Mutations in a nanobody modelled against the toxin RelE

The nanobody covers a patch of strands and loops on the addiction module toxin RelE from the Patescibacteria group. This surface is rich in lysine and arginine, with an exposed tyrosine and proline in one loop. All structures and binding effects described here are computed, and none has been measured.

Target sequence: MKLKIHYHRSNSGRNVISDYINLLDKKIQYEIYSFLKRFENDFHFRQYPHCKKITKDVFEIRIKIKDSYRILYGFIYNGAVVFLHIFKKKTNKIPKKDLKLAINRLKSYEQ

Starting nanobody: EVQLVESGGGVVQPGGSLRLSCVASRISFDDYDPAWYRQTPGNQRDWLATIESNGQTYYADSVKGRFTVSRDNAKNTVYLQMNSLRPEDTALYYCRDIDGDYWGQGTLVTVSS

In silico complex, binder last:
């Protein structure tokens, strides 16, 4: 079943996910968007090891091409998904700043 | 820079059991999420099981209920207990951190009558 996907927008209206992806090499952009299309359309790509629950409300999409990328996401009203933050993973743990950013962004959809 | 070395493979009969080991060379094993994979000739490596540093486990549907992953942090070792083995479990088995970049040589498991 196809998910409804929203992309978080900053206070200025910018798509924080696509802005990040569009700065990457074209090959990497294509691969990331291909992963996101699979995530949207295929339940298998919404399970471990492709996805993981990080906190009660925040989940990650795990994208490994040459480098490891993470997209943090959460569920909002009516079961839709919002992509909250994207970053390049450099260590074995999600940096606290990236997780806090995603948590704070997700809270903006509860109001 | 982390190396995980697999061992414990061998030849077993269908329905048999085998325990694989994966030993880490680093002191700070607590930050790693070791995962088991297997590969048959001509195919990609398939993810089987992960045990995270916090003890959370995950299993592929193909092995759920038959395989158990565990860890012994004192020995920097991760285990894969394989029960009710079938001929289709014949493969080269690998251990790697779920986010790692390097593969070891693996340990061969052969299940045949």
């Amino acid at each position: 079943m196809k998910l409804k996907i929203h992309y978080h927008r900053s206070n200025s209206g910018r798509n924080v996910i696509s802005d990040y992806i569009n700065l990457l090499d074209k090959k990497i952009q294509y691969e990331i968007y291909s992963f996101l299309k699979r995530f949207e359309n295929d339940f298998h790509f919404r399970q471990y090891p492709h996805c993981k629950k990080i906190t009660k409300d925040v989940f990650e999409i795990r994208i490994k091409i040459k480098d490891s990328y993470r997209i943090l996401y959460g569920f909002i009203y009516n079961g839709a998904v919002v992509f909250l933050h994207i970053f390049k993973k450099k260590t074995n743990k999600i940096p606290k700043k990236d997780l806090k950013l995603a948590i704070n962004r997700l809270k903006s959809y509860e109001q | 820079e982390v190396q995980l070395v697999e061992s414990g493979g061998g030849v077993v009969q269908p329905g048999g059991s085998l325990r694989l080991s994966c030993v880490a060379s680093r002191i700070s094993f607590d930050d790693y999420d070791p995962a088991w994979y297997r590969q048959t000739p001509g195919n990609q490596r398939d993810w089987l099981a992960t045990i995270e540093s916090n003890g959370q486990t995950y299993y592929a549907d193909s092995v759920k209920g038959r395989f158990t992953v565990s860890r012994d942090n004192a020995k920097n070792t991760v285990y894969l207990q394989m029960n009710s083995l079938r001929p289709e479990d014949t493969a080269l088995y690998y251990c790697r951190d779920i986010d790692g970049d390097y593969w070891g040589q693996g340990t061969l498991v052969t299940v045949s009558s």

Numbering is sequential along each chain and follows no antibody scheme. In the starting model, the binder's framework Trp47 rests against target Tyr48 and Pro49. From CDR2, Thr50 and Tyr58 also meet target Tyr48, and Glu52 pairs with target Lys52. In CDR3, Ile98 lies against target Arg62, Asp99 forms salt bridges with target Arg62, Arg70 and Lys89, and Asp101 pairs with target Lys64. CDR1 contributes a backbone hydrogen bond between Asp31 and target Asn92.

All mutations are in the binder. Each mutant is built from and compared with the reference, the best design so far, which is initially the starting nanobody.

The first mutant, Y58I, replaces a CDR2 ring that lies against target Tyr48. Predicted binding is weaker, and the complex cannot be modelled reliably. Isoleucine is hydrophobic but lacks a flat aromatic face, which may suit the target's ring better.

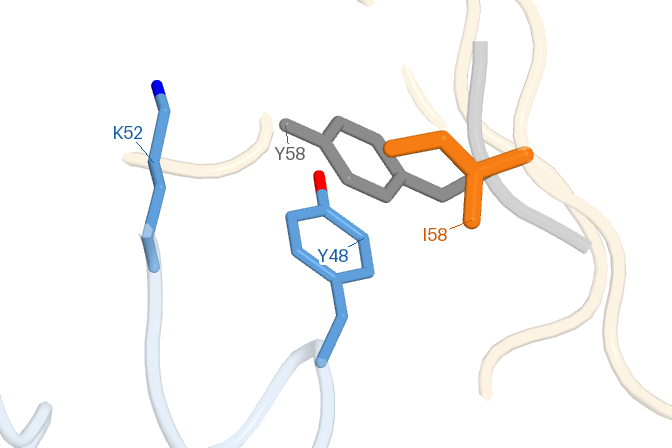
Y58I near target Tyr48 and Lys52, with the old side chain in gray, the new one in orange and target residues in blue. Throughout, dashed lines are the polar contacts of just the one model drawn; only those that persist from model to model count as bonds in the text.

P34I+N54D+I98W changes Pro34 in CDR1 and Asn54 in CDR2, neither in steady contact with the target, along with Ile98, which touches target Arg62. Predicted affinity decreases sharply, and no dependable binding pose emerges. Losing the proline could alter the backbone at the end of CDR1, but the three effects cannot be separated.

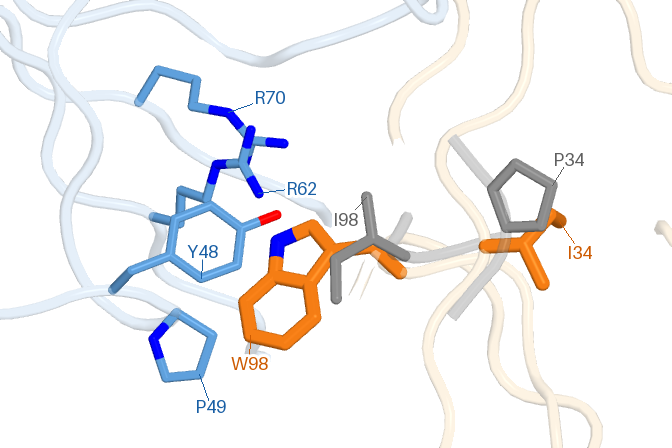
I98W and P34I, shown with target Tyr48, Pro49, Arg62 and Arg70.

Q56E+T57I+I98L alters two CDR2 residues with no lasting target contact, together with the isoleucine beside target Arg62. This mutant is predicted to bind better and becomes the reference. Glu56 forms a salt bridge with target Lys52, Leu98 reaches target Pro49 as well as Arg62, and Ile57 stays out of contact. Binder Glu52 and Ser53 also gain hydrogen bonds to target Tyr48 and Asn92, respectively. Extra negative charge and broader hydrophobic contact could both contribute, but no mutation can be credited individually.

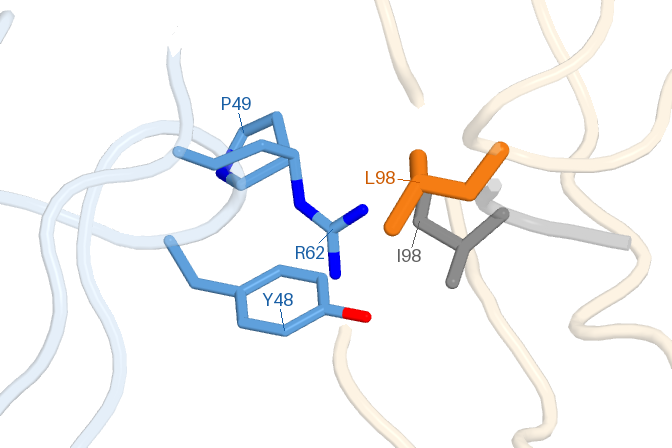
I98L beside target Tyr48, Pro49 and Arg62.

In D30Y+D31G+T50I, the two CDR1 aspartates being replaced only graze target Asn92, while Thr50 sits against target Tyr48. Predicted binding is much weaker, with no trustworthy placement of the nanobody. Removing negative charge near a basic surface and enlarging residue 50 are both plausible causes.

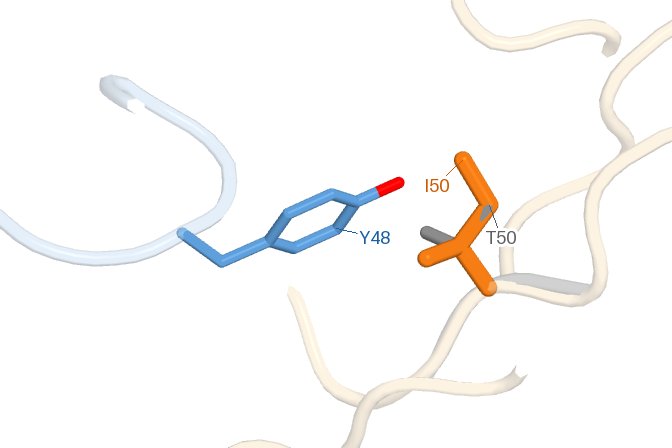
T50I near target Tyr48, with the mutant overlaid on the reference pose.

E56W+Y58T+D99E acts on Glu56, paired with target Lys52; Tyr58, against target Tyr48; and Asp99, held by target Arg62, Arg70 and Lys89. The combination is expected to hurt greatly and gives no reliable complex. It removes an acid and a ring and lengthens another acid, so it does not show whether glutamate alone could serve at position 99.

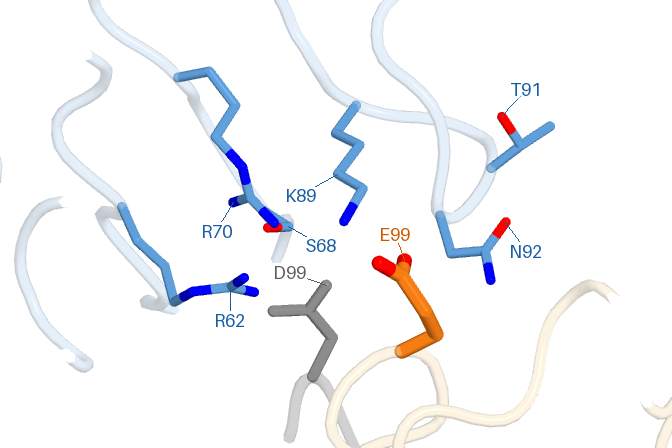
D99E near target Arg62, Arg70 and Lys89, with the mutant overlaid on the reference pose.

L98V shortens the CDR3 side chain that contacts target Pro49 and Arg62. Predicted affinity decreases steeply. Val98 keeps no steady hold on the target, and binder Glu52 takes over the salt bridge to target Arg62 from Asp99. Valine is probably too short to reach the proline ring and the hydrocarbon stem of the arginine.

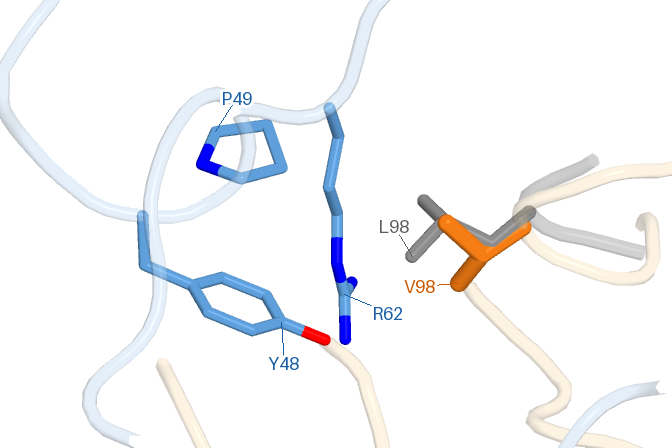
L98V with target Tyr48, Pro49 and Arg62.

Y32M+E56D+D101Q replaces Tyr32, which brushes target Asn92, and the acids paired with target Lys52 and Lys64. Predicted binding is essentially unchanged, and the reference is kept. Met32 still brushes Asn92, while both salt bridges give way to faint contacts, Asp56 with target Lys52 and Gln101 with target Lys64 and Lys66. These ion pairs may be worth little, as is common when they are exposed to water, although compensation among the mutations is possible.

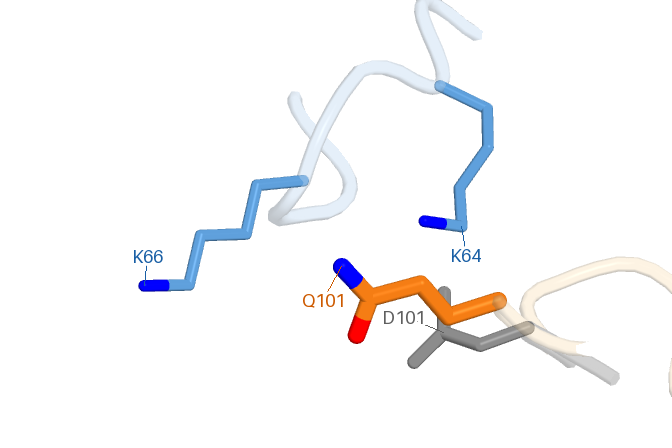
D101Q near target Lys64 and Lys66.

E52W substitutes the CDR2 glutamate that hydrogen-bonds to target Tyr48 and pairs with target Lys52. It is predicted to weaken binding severely, leaving the nanobody's position uncertain. Tryptophan has no carboxylate to serve either partner, and its bulk may also crowd the site.

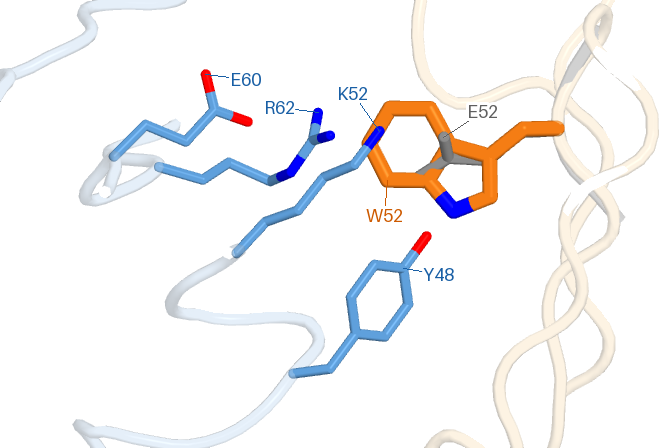
E52W near target Tyr48, Lys52, Glu60 and Arg62, with the mutant overlaid on the reference pose.

T50I is next made alone, at the threonine adjoining target Tyr48. The mutant is predicted to bind far worse, again without a credible pose. This mutation is thus sufficient to explain the loss with D30Y+D31G+T50I, which leaves the two aspartates unassessed. The space beside the target's ring may require a small side chain, a hydroxyl group, or both.

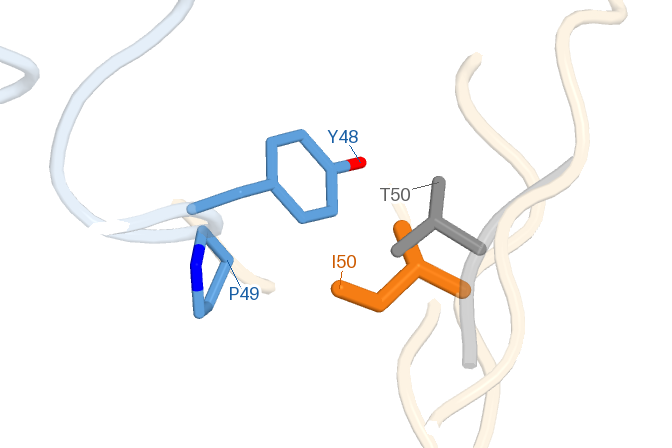
T50I next to target Tyr48 and Pro49.

Y32F removes the hydroxyl from a CDR1 residue in marginal contact with target Asn92. Predicted affinity holds about level, so the reference stands. Phe32 makes the same slight contact, suggesting that the hydroxyl adds little.

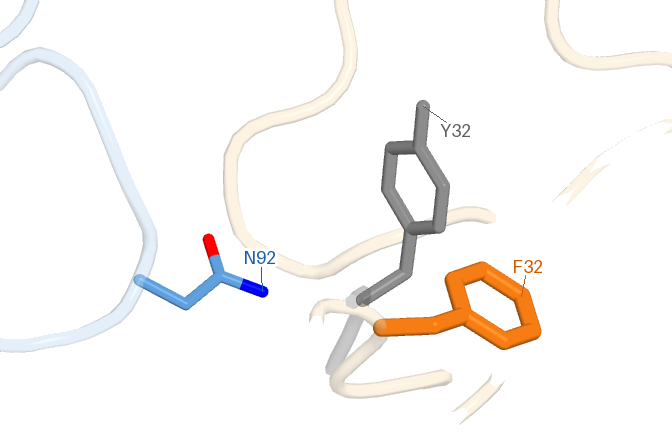
Y32F beside target Asn92.

D33Y changes the neighbouring CDR1 residue, which also only skims target Asn92. Here predicted binding is much weaker, and the model settles on no reliable arrangement. The old contact does not explain so large an effect. The aspartate's charge may complement nearby target Arg62 and Lys89, or a tyrosine may not fit.

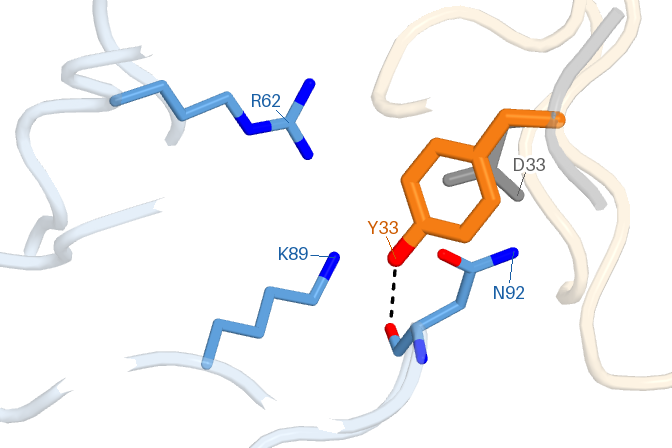
D33Y with target Arg62, Lys89 and Asn92.

Y58W+D99S+D101Y exchanges the ring against target Tyr48, the aspartate among target Arg62, Arg70 and Lys89, and the aspartate paired with target Lys64. Predicted affinity decreases. Trp58 still meets Tyr48, Ser99 makes a backbone hydrogen bond with Lys64, and Tyr101 lies along that lysine. The new contacts apparently fail to repay the lost salt bridges, though the larger ring at position 58 may carry its own cost.

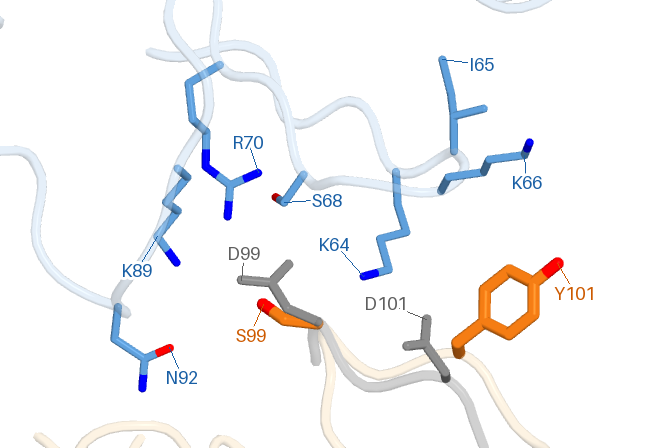
D99S and D101Y near target Lys64, Ser68, Arg70 and Lys89.

D30V+S53N+D99W involves Asp30, at the fringe of target Asn92; Ser53, hydrogen-bonded to that asparagine; and Asp99 in its basic cluster. These mutations are expected to hurt substantially, and no convincing complex is obtained. A bulky neutral ring in place of Asp99 is a likely contributor, but its effect is not isolated.

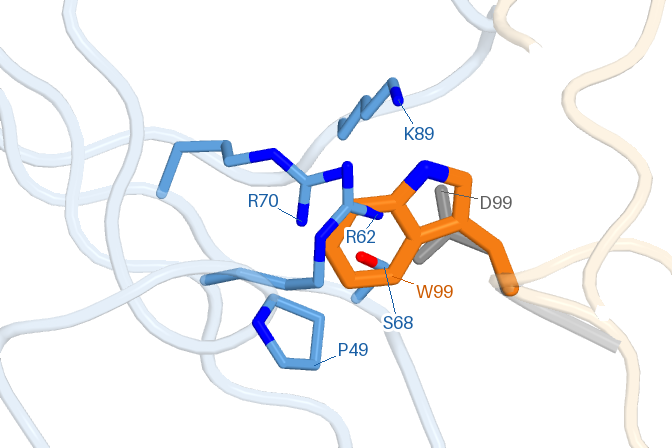
D99W near target Arg62, Ser68, Arg70 and Lys89, with the mutant overlaid on the reference pose.

D31Q+D33T+Y58W replaces two aspartates that lightly touch target Asn92 and the tyrosine against target Tyr48. The mutant is predicted to bind worse. Gln31 grazes target Lys90, Thr91 and Asn92, Thr33 grazes Asn92, and Trp58 stays on Tyr48. Elsewhere, target Arg62 loses binder Leu98 and Asp99 and pairs with Glu52, which also leans on target Lys52. Target Asn92 trades its hydrogen bond with binder Ser53 for a backbone bond with Tyr32. This rearrangement suggests a shifted fit, which could stem from the lost charges or the larger ring.

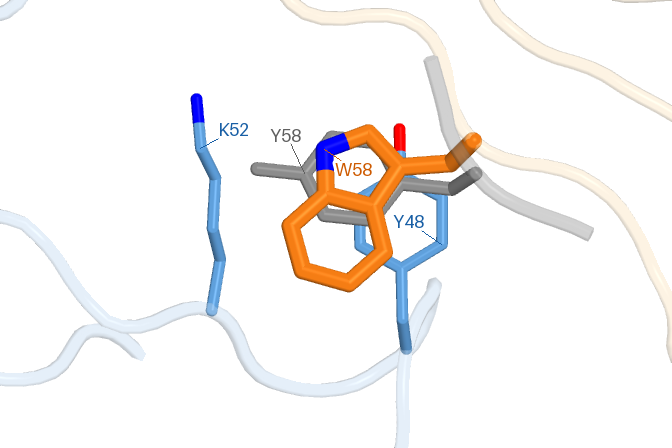
Y58W with target Tyr48 and Lys52.

D33K+D99F+D101E alters the aspartates near target Asn92, within the target's Arg62, Arg70 and Lys89 cluster, and opposite target Lys64. Predicted affinity decreases greatly, and the binding pose is left undefined. Reversing one negative charge and removing another probably suits this positive surface poorly. The conservative D101E cannot be judged separately.

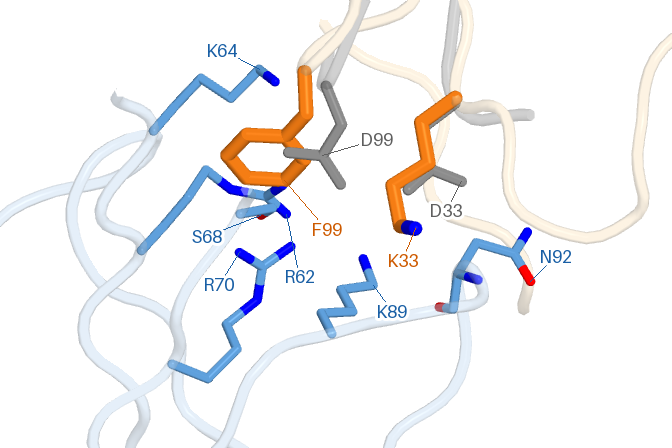
D99F and D33K near target Arg62, Arg70, Lys89 and Asn92, with the mutant overlaid on the reference pose.

D30E+P34I+L98W changes Asp30, in slight contact with target Asn92; Pro34, which has no steady partner; and Leu98, against target Pro49 and Arg62. Predicted binding is far weaker, with no well-supported pose. This mutant shares Ile34 and Trp98 with the second one, so either residue could underlie both losses.

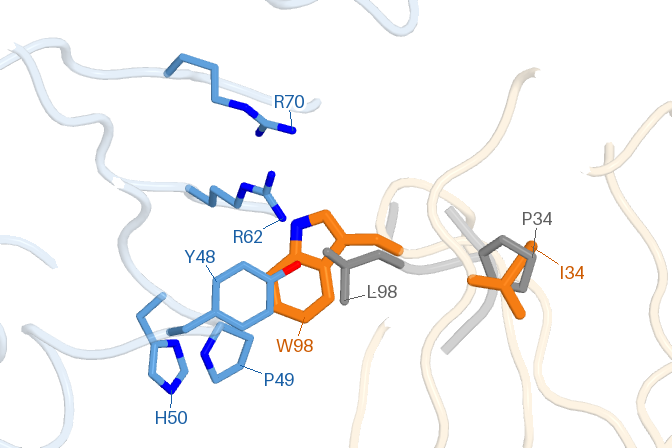
L98W and P34I with target Tyr48, Pro49, His50, Arg62 and Arg70.

L98F puts an aromatic ring in place of the leucine touching target Pro49 and Arg62. It is predicted to strengthen binding, and the mutant becomes the reference. Phe98 keeps both partners. Binder Asp99 gives up its salt bridge to target Arg62, but gains a hydrogen bond to target Ser68 and close contact with Ser68 and Lys89. A flat ring probably covers the proline and arginine more fully, and may help seat the adjacent aspartate.

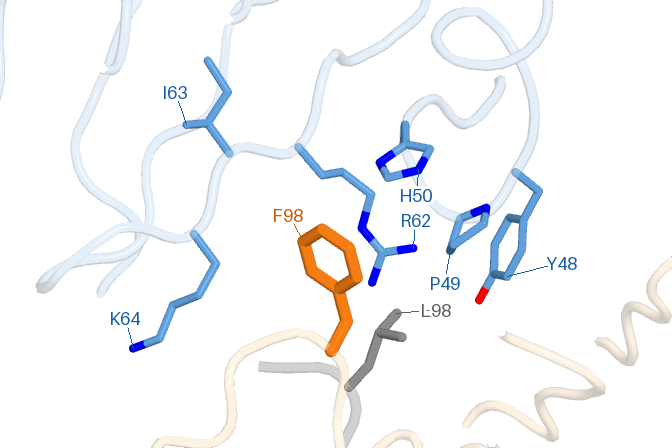
L98F among target Pro49, His50, Arg62 and Lys64.

F98W enlarges that ring where it meets target Pro49 and Arg62. Predicted affinity is about the same, and Phe98 is retained. Trp98 keeps these contacts, adds target His50 and hydrogen-bonds to the backbone of target Arg62, without evident net benefit. Since tryptophan is tolerated here, the earlier losses with Trp98 more likely arise from the accompanying mutations, P34I being the shared suspect.

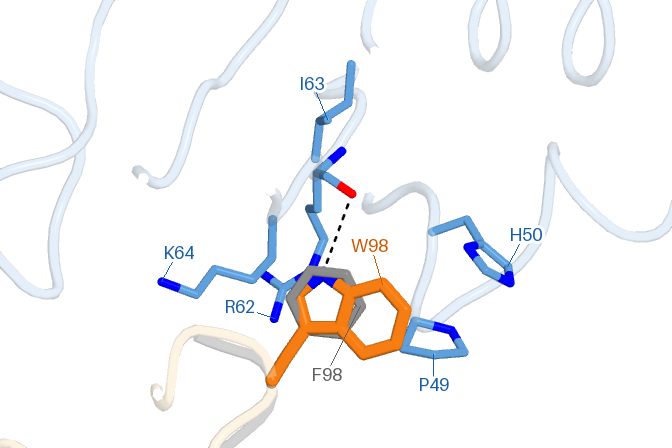
F98W among target Pro49, His50, Arg62 and Lys64.

The best design overall carries Q56E+T57I+I98F relative to the start. Its predicted binding is much stronger than that of the starting nanobody, although confidence in the modelled interface is only moderate.

Final nanobody: EVQLVESGGGVVQPGGSLRLSCVASRISFDDYDPAWYRQTPGNQRDWLATIESNGEIYYADSVKGRFTVSRDNAKNTVYLQMNSLRPEDTALYYCRDFDGDYWGQGTLVTVSS

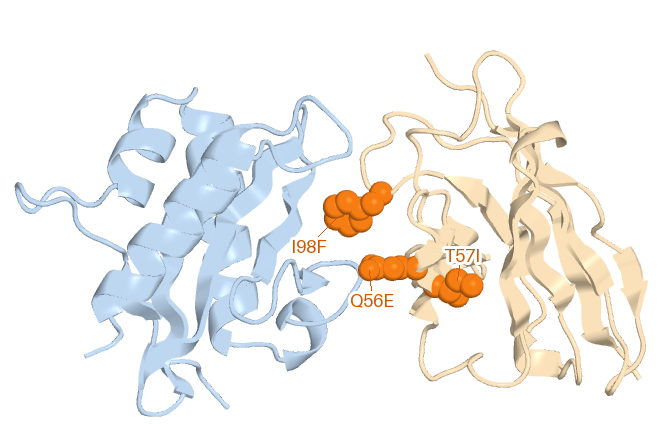
The whole final complex, with the target in pale blue, the binder in pale orange and side chains that differ from the start as orange spheres.

Against this target, the predictions favor a binder that combines ring contacts with well-placed acids. Binder position 98 needs a hydrophobic side chain that spans target Pro49 and Arg62: phenylalanine and tryptophan do best, leucine less well and valine poorly. Around target Tyr48, the favored set is binder Tyr58, the small Thr50 and Glu52, which also pairs with target Lys52. Binder Trp47 completes this patch but was never varied.

The predictions also favor keeping binder Asp33, which hydrogen-bonds to target Asn92 in the final model, and Asp99, which pairs with target Arg70 and Lys89. Every mutant lacking Asp99 is predicted to bind worse, though each carries other mutations too. Binder Tyr32 and the salt bridges from Glu56 and Asp101 appear more negotiable. The substitutions to avoid are isoleucine at binder positions 50 and 58, tryptophan at 52, tyrosine at 33 and valine at 98, and, less certainly, any that removes Pro34 or adds positive charge facing this basic surface.